# Editing a minibinder against a MIP18 family-like domain-containing protein

The binder covered a surface of its target, a MIP18 family-like domain-containing protein, where loops met helices. The loops presented prolines, isoleucines and a phenylalanine, while the helical part mixed nonpolar side chains with glutamine and glutamate.

Target sequence: MSQVTKDDALKIASQVMHPAIDRNLVDLGIVKDIEVENDNATIIFAFPFPNIPIADQLISSVQFPLEKLGLKVEYEITTMNQQEVQAFMAMEQAAWKRTM

Starting binder, 94 residues: SPELERMRREFLERLEQLYDEDGEVRAIFAEKMAALLARPGATEQDVHDLQIAYLQVRYALIAEALPPEKMLRRVRRMMGGPGAEAEDDADDAQ

Backbone model:
Amino acid sequence: MSQVTKDDALKIASQVMHPAIDRNLVDLGIVKDIEVENDNATIIFAFPFPNIPIADQLISSVQFPLEKLGLKVEYEITTMNQQEVQAFMAMEQAAWKRTM
Amino acid sequence: SPELERMRREFLERLEQLYDEDGEVRAIFAEKMAALLARPGATEQDVHDLQIAYLQVRYALIAEALPPEKMLRRVRRMMGGPGAEAEDDADDAQ
Repeated sequence: MSQVTKDDALKIASQVMHPAIDRNLVDLGIVKDIEVENDNATIIFAFPFPNIPIADQLISSVQFPLEKLGLKVEYEITTMNQQEVQAFMAMEQAAWKRTM
Repeated sequence: SPELERMRREFLERLEQLYDEDGEVRAIFAEKMAALLARPGATEQDVHDLQIAYLQVRYALIAEALPPEKMLRRVRRMMGGPGAEAEDDADDAQ
């Protein structure tokens, strides 16, 4: 049985698109990191402010695909610092979707 | 499910309006940011705070475009009076 690596997990997360921005969650910095050890994964989420209204949707969109690979998935939620918000703003301004 | 079908139709009609409302929100943000940056003594924290306020409005709008329960909340806001803090922060209107 092959082990799921950190790179495997990040690749899957990079295939998850934001519902309103035409960028994946890794490029946006919403998935800041994924730590993988054996069959355990910890997703480090970073949101631009606490208690964002779509947090559950964003979390589930990464957690479920990783669990389907057989990983035991946990996550931590952090808040973006000023530089991370600036980068997120630039992508939001450039890539806002119209479709829902 | 006739009521759900009606609510879905209203949601789709509002998607076309959301594009125009998104443009207005972006224009208001640009105006407020330009005014902020023109002030002597504006700080990086001031800029950050304005960016956060803008994103809070944006994410509230995204959440309202989600499933029928979210659409129903939006309809109540339009019909039932003052319930939603995210949009009424700067507008006492009318």

The binder's second helix supplied most of the starting interface, running from target Q82 past F49 and M89 to P53 and I54. Every structure and binding outcome here was computed, and none came from an experiment.

1. The first candidate changed R to E at position 6 and Q to L at position 51. Binder R6, in the first helix, had no lasting target contact, while Q51, in the second, rested against target M89. Predicted binding was weaker. The binder could not be placed reliably, so there were no contacts to show which edit was responsible.

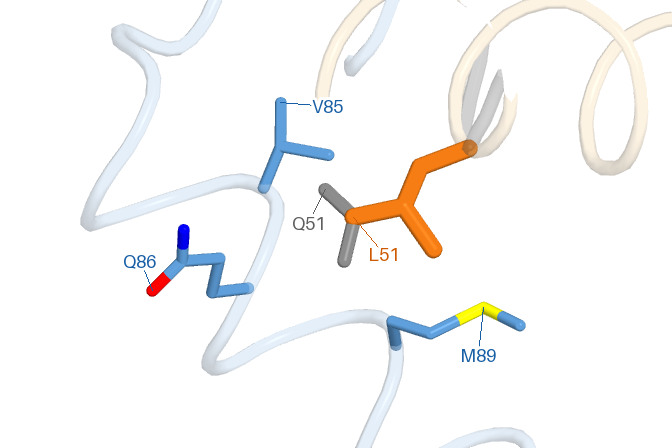
Q to L at position 51 is shown with the old side chain in gray, the new one in orange, and target V85, Q86 and M89 in blue. These views use one predicted model apiece and draw its polar contacts as dashes; the text counts only contacts that most of the models share.

2. Next came I to F at position 52 and Y to H at position 59, both in the second helix. Binder I52 lay against target F49 and V85. Binder Y59 hydrogen-bonded to target H18 and nestled among target P48, F49, I52 and P53. This candidate scored far below the baseline, with no dependable binding arrangement. Phenylalanine may have crowded its site, or the more polar histidine may have suited those nonpolar loops poorly.

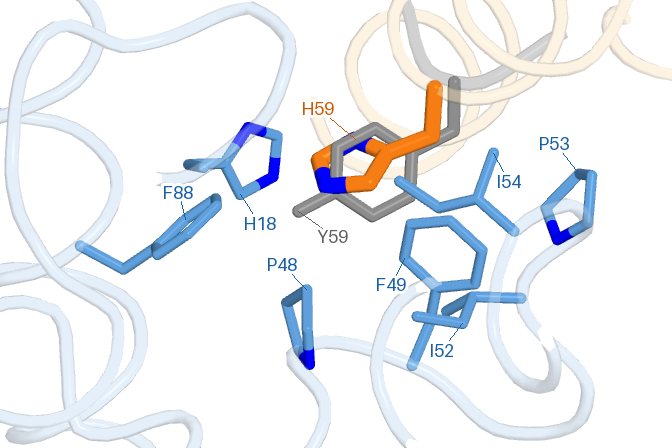
Y to H at position 59 appears with target H18, P48, F49 and P53.

3. Y to L at position 59 was paired with I to W at position 62. The tyrosine had sat beside target H18, and binder I62, a turn farther along, had touched target A20 and I54. The predicted effect was negative, and the binder's placement was uncertain. Both replacements were hydrophobic, which suggested a problem of shape or size.

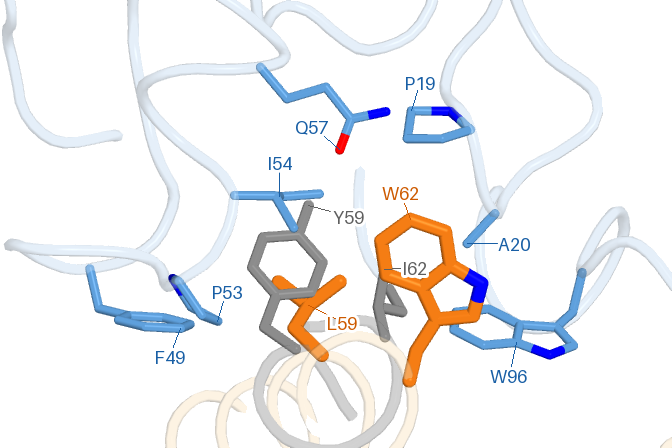
Y to L at position 59 and I to W at position 62 appear with target A20, F49, P53 and I54.

4. This candidate carried L to F at position 15 and Y to R at position 59. Binder L15, in the first helix, had no regular partner on the target, whereas Y59 lay against its loops. The pair was strongly disfavored by the calculation, and no reliable complex emerged. Placing a charge among largely nonpolar residues was one plausible cost.

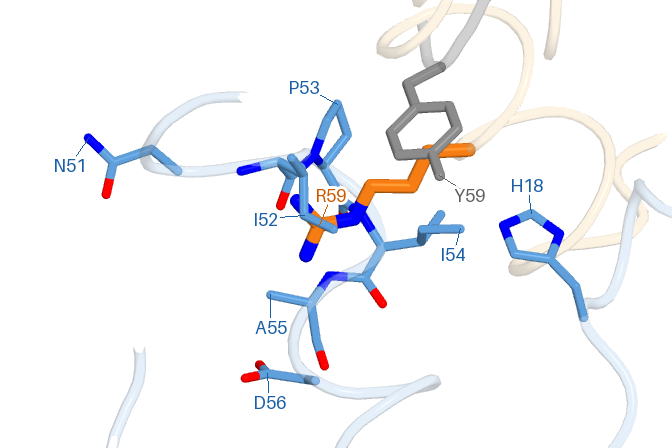
Y to R at position 59, overlaid on the baseline's pose, appears with target H18, I52, P53 and I54.

5. I to A at position 52 came with Y to I at position 59, replacing binder residues that both touched target F49. The candidate was predicted to bind far worse and had no well-defined placement. Alanine may have left a gap beside target V85, and a branched isoleucine may have fitted the tyrosine's site badly.

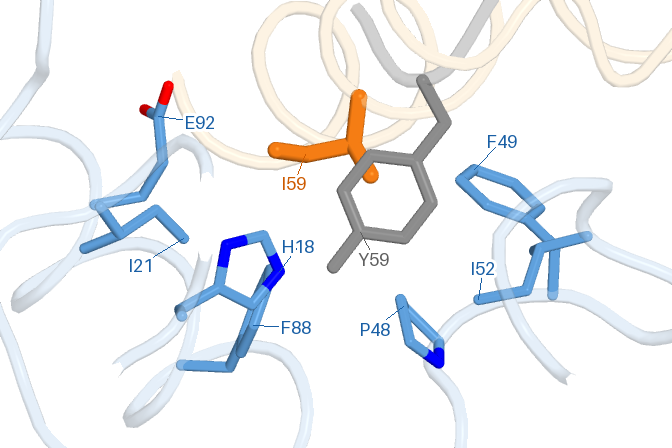
Y to I at position 59 is drawn with target H18, F49, I52 and F88.

6. The edits here were A to K at position 27 and I to R at position 52. Binder A27, in the first helix, made no consistent contact, while binder I52 covered target F49 and V85. Predicted binding was weaker, and the complex was too uncertain to inspect. Arginine probably matched that nonpolar patch poorly, although its effect was not isolated.

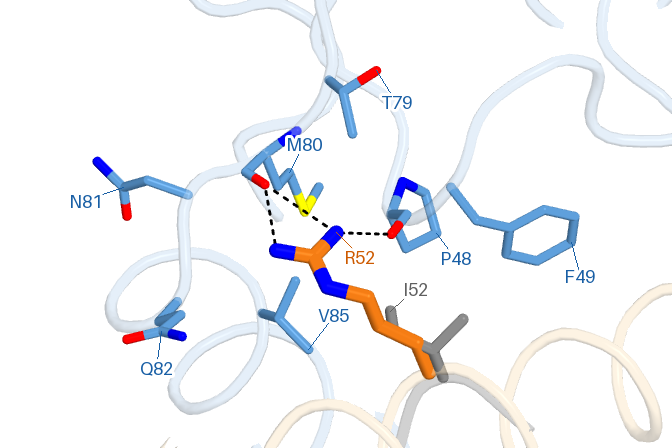
I to R at position 52 is drawn with target F49, Q82 and V85.

7. L to Q at position 15 accompanied Y to A at position 59. The leucine had no persistent target contact, while the tyrosine reached target H18 and the surrounding loops. This candidate scored about level with the baseline, which remained the starting design. Binder Q15 found no partner, and A59 touched only target P53. Binder R26 lost its salt bridge to target E92, and L55 lost contact with target F49. The tyrosine therefore seemed dispensable in this pairing, perhaps because a small side chain was easier to accommodate than an ill-fitting larger one.

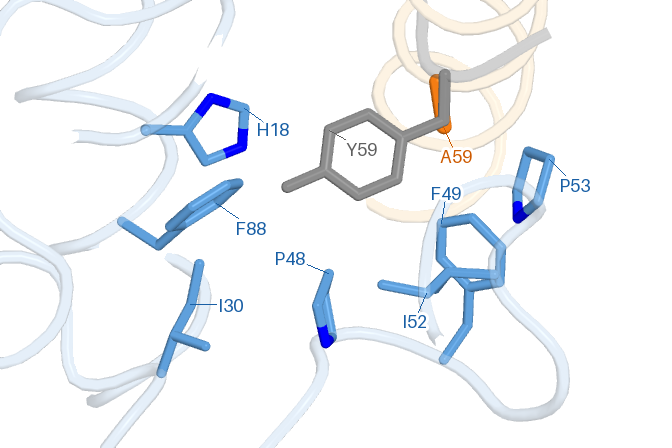
Y to A at position 59 is shown with target H18, F49 and P53.

8. G to E at position 23 and I to A at position 28 altered the first helix, where neither original residue consistently touched the target. Predicted binding was far stronger, and both edits entered the baseline. Binder E23 formed a salt bridge with target R98, while A28 had no lasting contact. The binder shifted, bringing Y19 against target W96 and K97 and R58 against target E92. That glutamate lost its salt bridge to binder R26 and its packing with Y54. The new charge pair may have drawn in the first helix, though the smaller A28 could also have helped it settle.

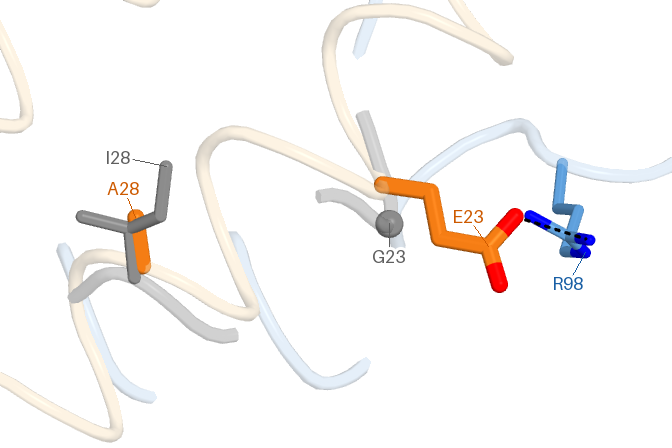
G to E at position 23 and I to A at position 28 are shown with target R98.

9. On this baseline came L to N at position 55 and R to S at position 76. Binder L55 sat among target P48, F49, F88 and M89, while R76, in the third helix, only grazed target S60 and F64. The predicted effect was strongly negative, leaving no trustworthy placement. A polar amide in that hydrophobic pocket seemed the likelier cause, since it would give up water with little in return.

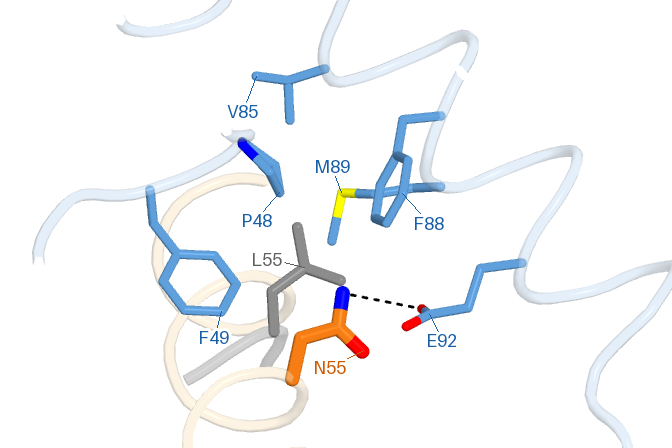
L to N at position 55 appears with target P48, F49, F88 and M89.

10. L to K at position 55 was combined with R to L at position 58. Binder L55 occupied the same pocket, and R58, a turn along the second helix, formed a salt bridge with target E92 and leaned on W96. The candidate scored far below the baseline and gave no reliable complex. Burying a lysine and removing a charge pair could each have contributed.

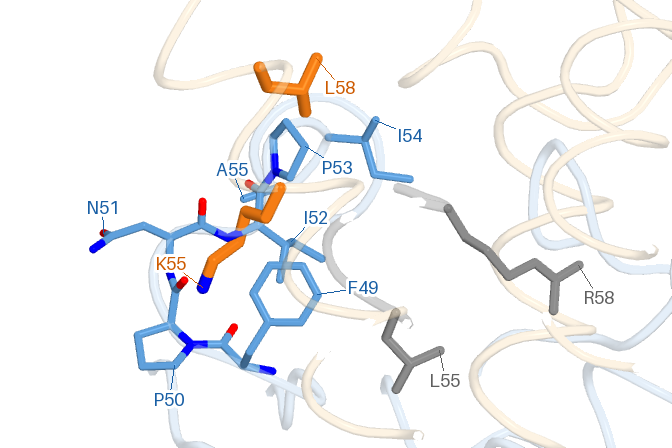
L to K at position 55 and R to L at position 58, overlaid on the baseline's pose, appear with target F49, I52 and P53.

11. Another candidate changed Y to R at position 54 and Q to H at position 94. Binder Y54, in the second helix, lay against target M89, and Q94, at the chain's end, had no stable contact. It was predicted to bind better, and both edits were carried forward. R54 only brushed target M89, and H94 found no partner. As the binder moved, its Y59 gained packing against target E92 and its F29 left target M89. The edited residues' own contacts did not explain the gain, which may have come from the repositioning.

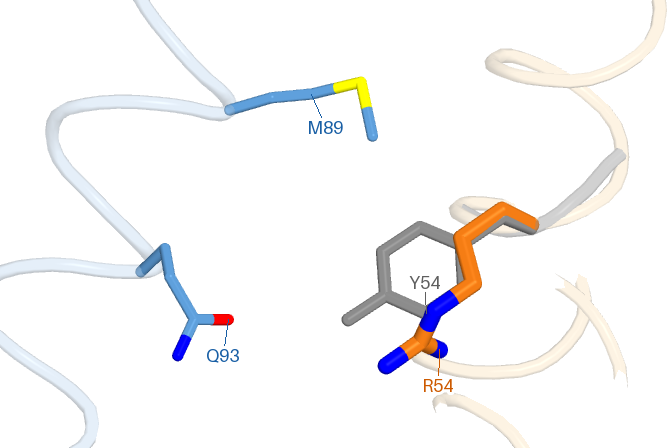
Y to R at position 54 is drawn with target M89 and Q93.

12. R to Y at position 54 was tried with E to L at position 69. Binder R54 had skimmed target M89, and E69, in the third helix, had hydrogen-bonded to target S60. The calculation disfavored this pair. Y54 touched target M89 and hydrogen-bonded to E92, while L69 simply rested on target S60. The shifted binder gained packing along its first helix but lost hydrogen bonds from Y19 to the target A20 backbone and from Y59 to target E92. The polar losses may have outweighed the gains.

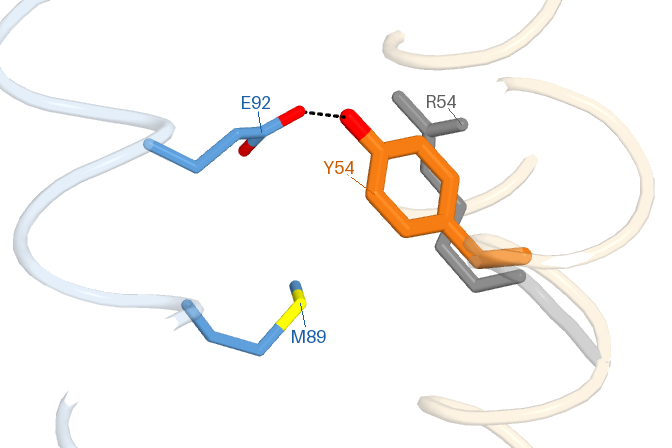
R to Y at position 54 is drawn with target M89 and E92.

13. R to Y at position 54 then joined R to L at position 58. Binder R54 had lightly touched target M89, while R58 had paired with target E92 and lain against W96. Predicted binding was far weaker. Y54 met target M89 and hydrogen-bonded to E92, and L58 touched target E92 and W96 but could not form a salt bridge. The binder shifted, placing its D22 near the like-charged target E92 and losing the same Y19 and Y59 hydrogen bonds. A new salt bridge from binder R26 to E92 apparently did not compensate.

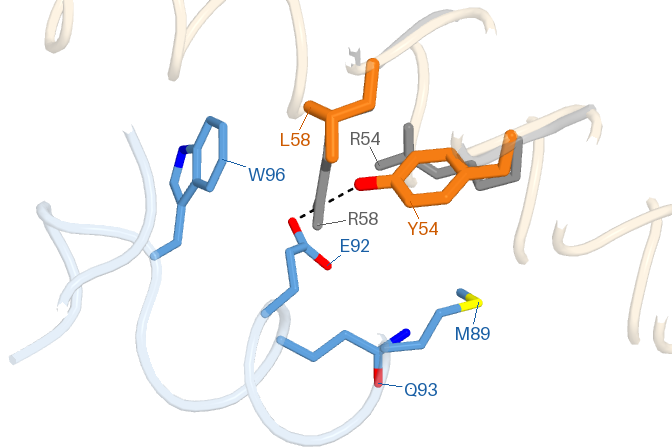
R to L at position 58 and R to Y at position 54 appear with target M89, E92, Q93 and W96.

14. D to M at position 22 came with Q to N at position 51. Binder D22, in the first helix, touched and hydrogen-bonded to target W96, and Q51 lay against target M89. This candidate scored below the baseline. Both replacements kept those neighbors, but methionine lost the hydrogen bond. With a shift of the binder, its E23 met target W96 and its R58 lost contact with that ring. A poorer fit around W96 was a possible reason, though the shorter N51 may also have mattered.

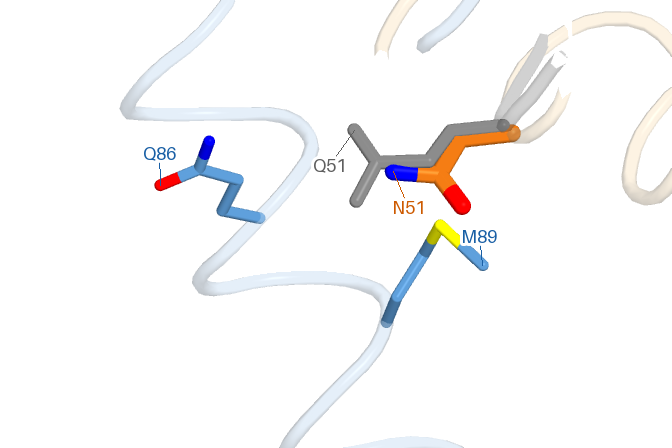
Q to N at position 51 is shown with target Q86 and M89.

15. F to L at position 11 was paired with R to L at position 58. Binder F11, in the first helix, made glancing contact with target P19, while R58 engaged target E92 and W96. The candidate was predicted to bind far worse. L11 had no lasting contact, and L58 retained only packing. Binder R26 and R54 both formed salt bridges to target E92, yet binder D22 again approached that acid, and the hydrogen bonds from Y19 to target A20 and Y59 to target E92 disappeared. The recurrence suggested that the location of the positive charge mattered.

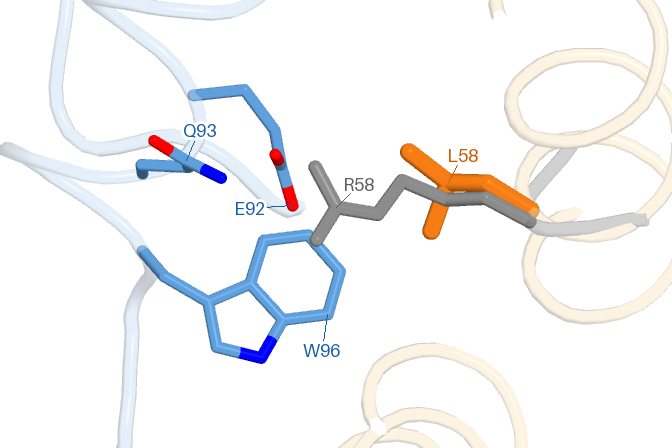
R to L at position 58 is shown with target E92, Q93 and W96.

16. Y to M at position 19 accompanied G to Q at position 83. Binder Y19 hydrogen-bonded to the target A20 backbone and lay against W96 and R98, while G83, in the fourth helix, had no regular contact. The predicted effect was negative. M19 touched target W96 and M100, Q83 found no partner, and binder L66 gained contact with target I54. Methionine lacked the tyrosine's ring and hydroxyl, and so probably could not link those target segments as well.

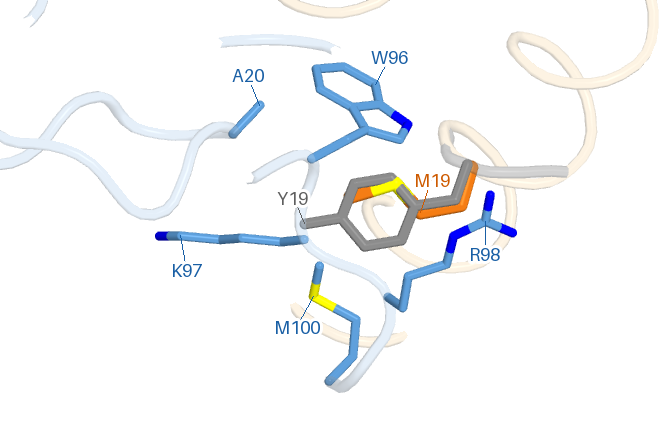
Y to M at position 19 appears with target A20, W96, R98 and M100.

The best design overall was candidate 11, with predicted binding far stronger than at the start and a confidently modelled interface. It carried G to E at position 23, I to A at position 28, Y to R at position 54 and Q to H at position 94.

Final binder: SPELERMRREFLERLEQLYDEDEEVRAAFAEKMAALLARPGATEQDVHDLQIARLQVRYALIAEALPPEKMLRRVRRMMGGPGAEAEDDADDAH

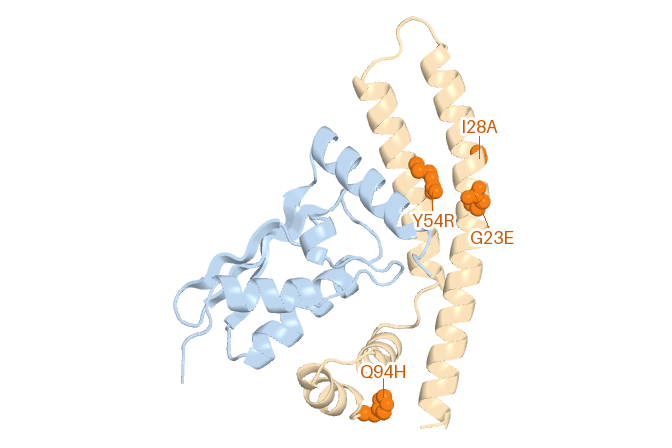
The whole final complex shows the target in pale blue, the binder in pale orange, and side chains that differ from the start as orange spheres.

For this target, the predictions favored a nonpolar center on the binder's second helix: I52 against target F49 and V85, L55 among target P48, F49, F88 and M89, and I62 against target A20 and I54. Candidates that brought charge, polarity or a different size to these sites were disfavored, although each carried a second edit. At binder position 59, tyrosine was retained and alanine appeared tolerable, while candidates with histidine, leucine, isoleucine or arginine scored lower.

Around that center, the predictions favored well-placed polar side chains: binder R58 beside target E92 and W96, Y19 reaching the target A20 backbone, D22 at target W96, Q51 over target M89, and E69 at target S60. Binder E23 and R54 each arrived in a favored pair, so neither earned sole credit. The calculations argued against trading these polar residues for purely nonpolar ones, most consistently at position 58, even when the replacement still touched the target.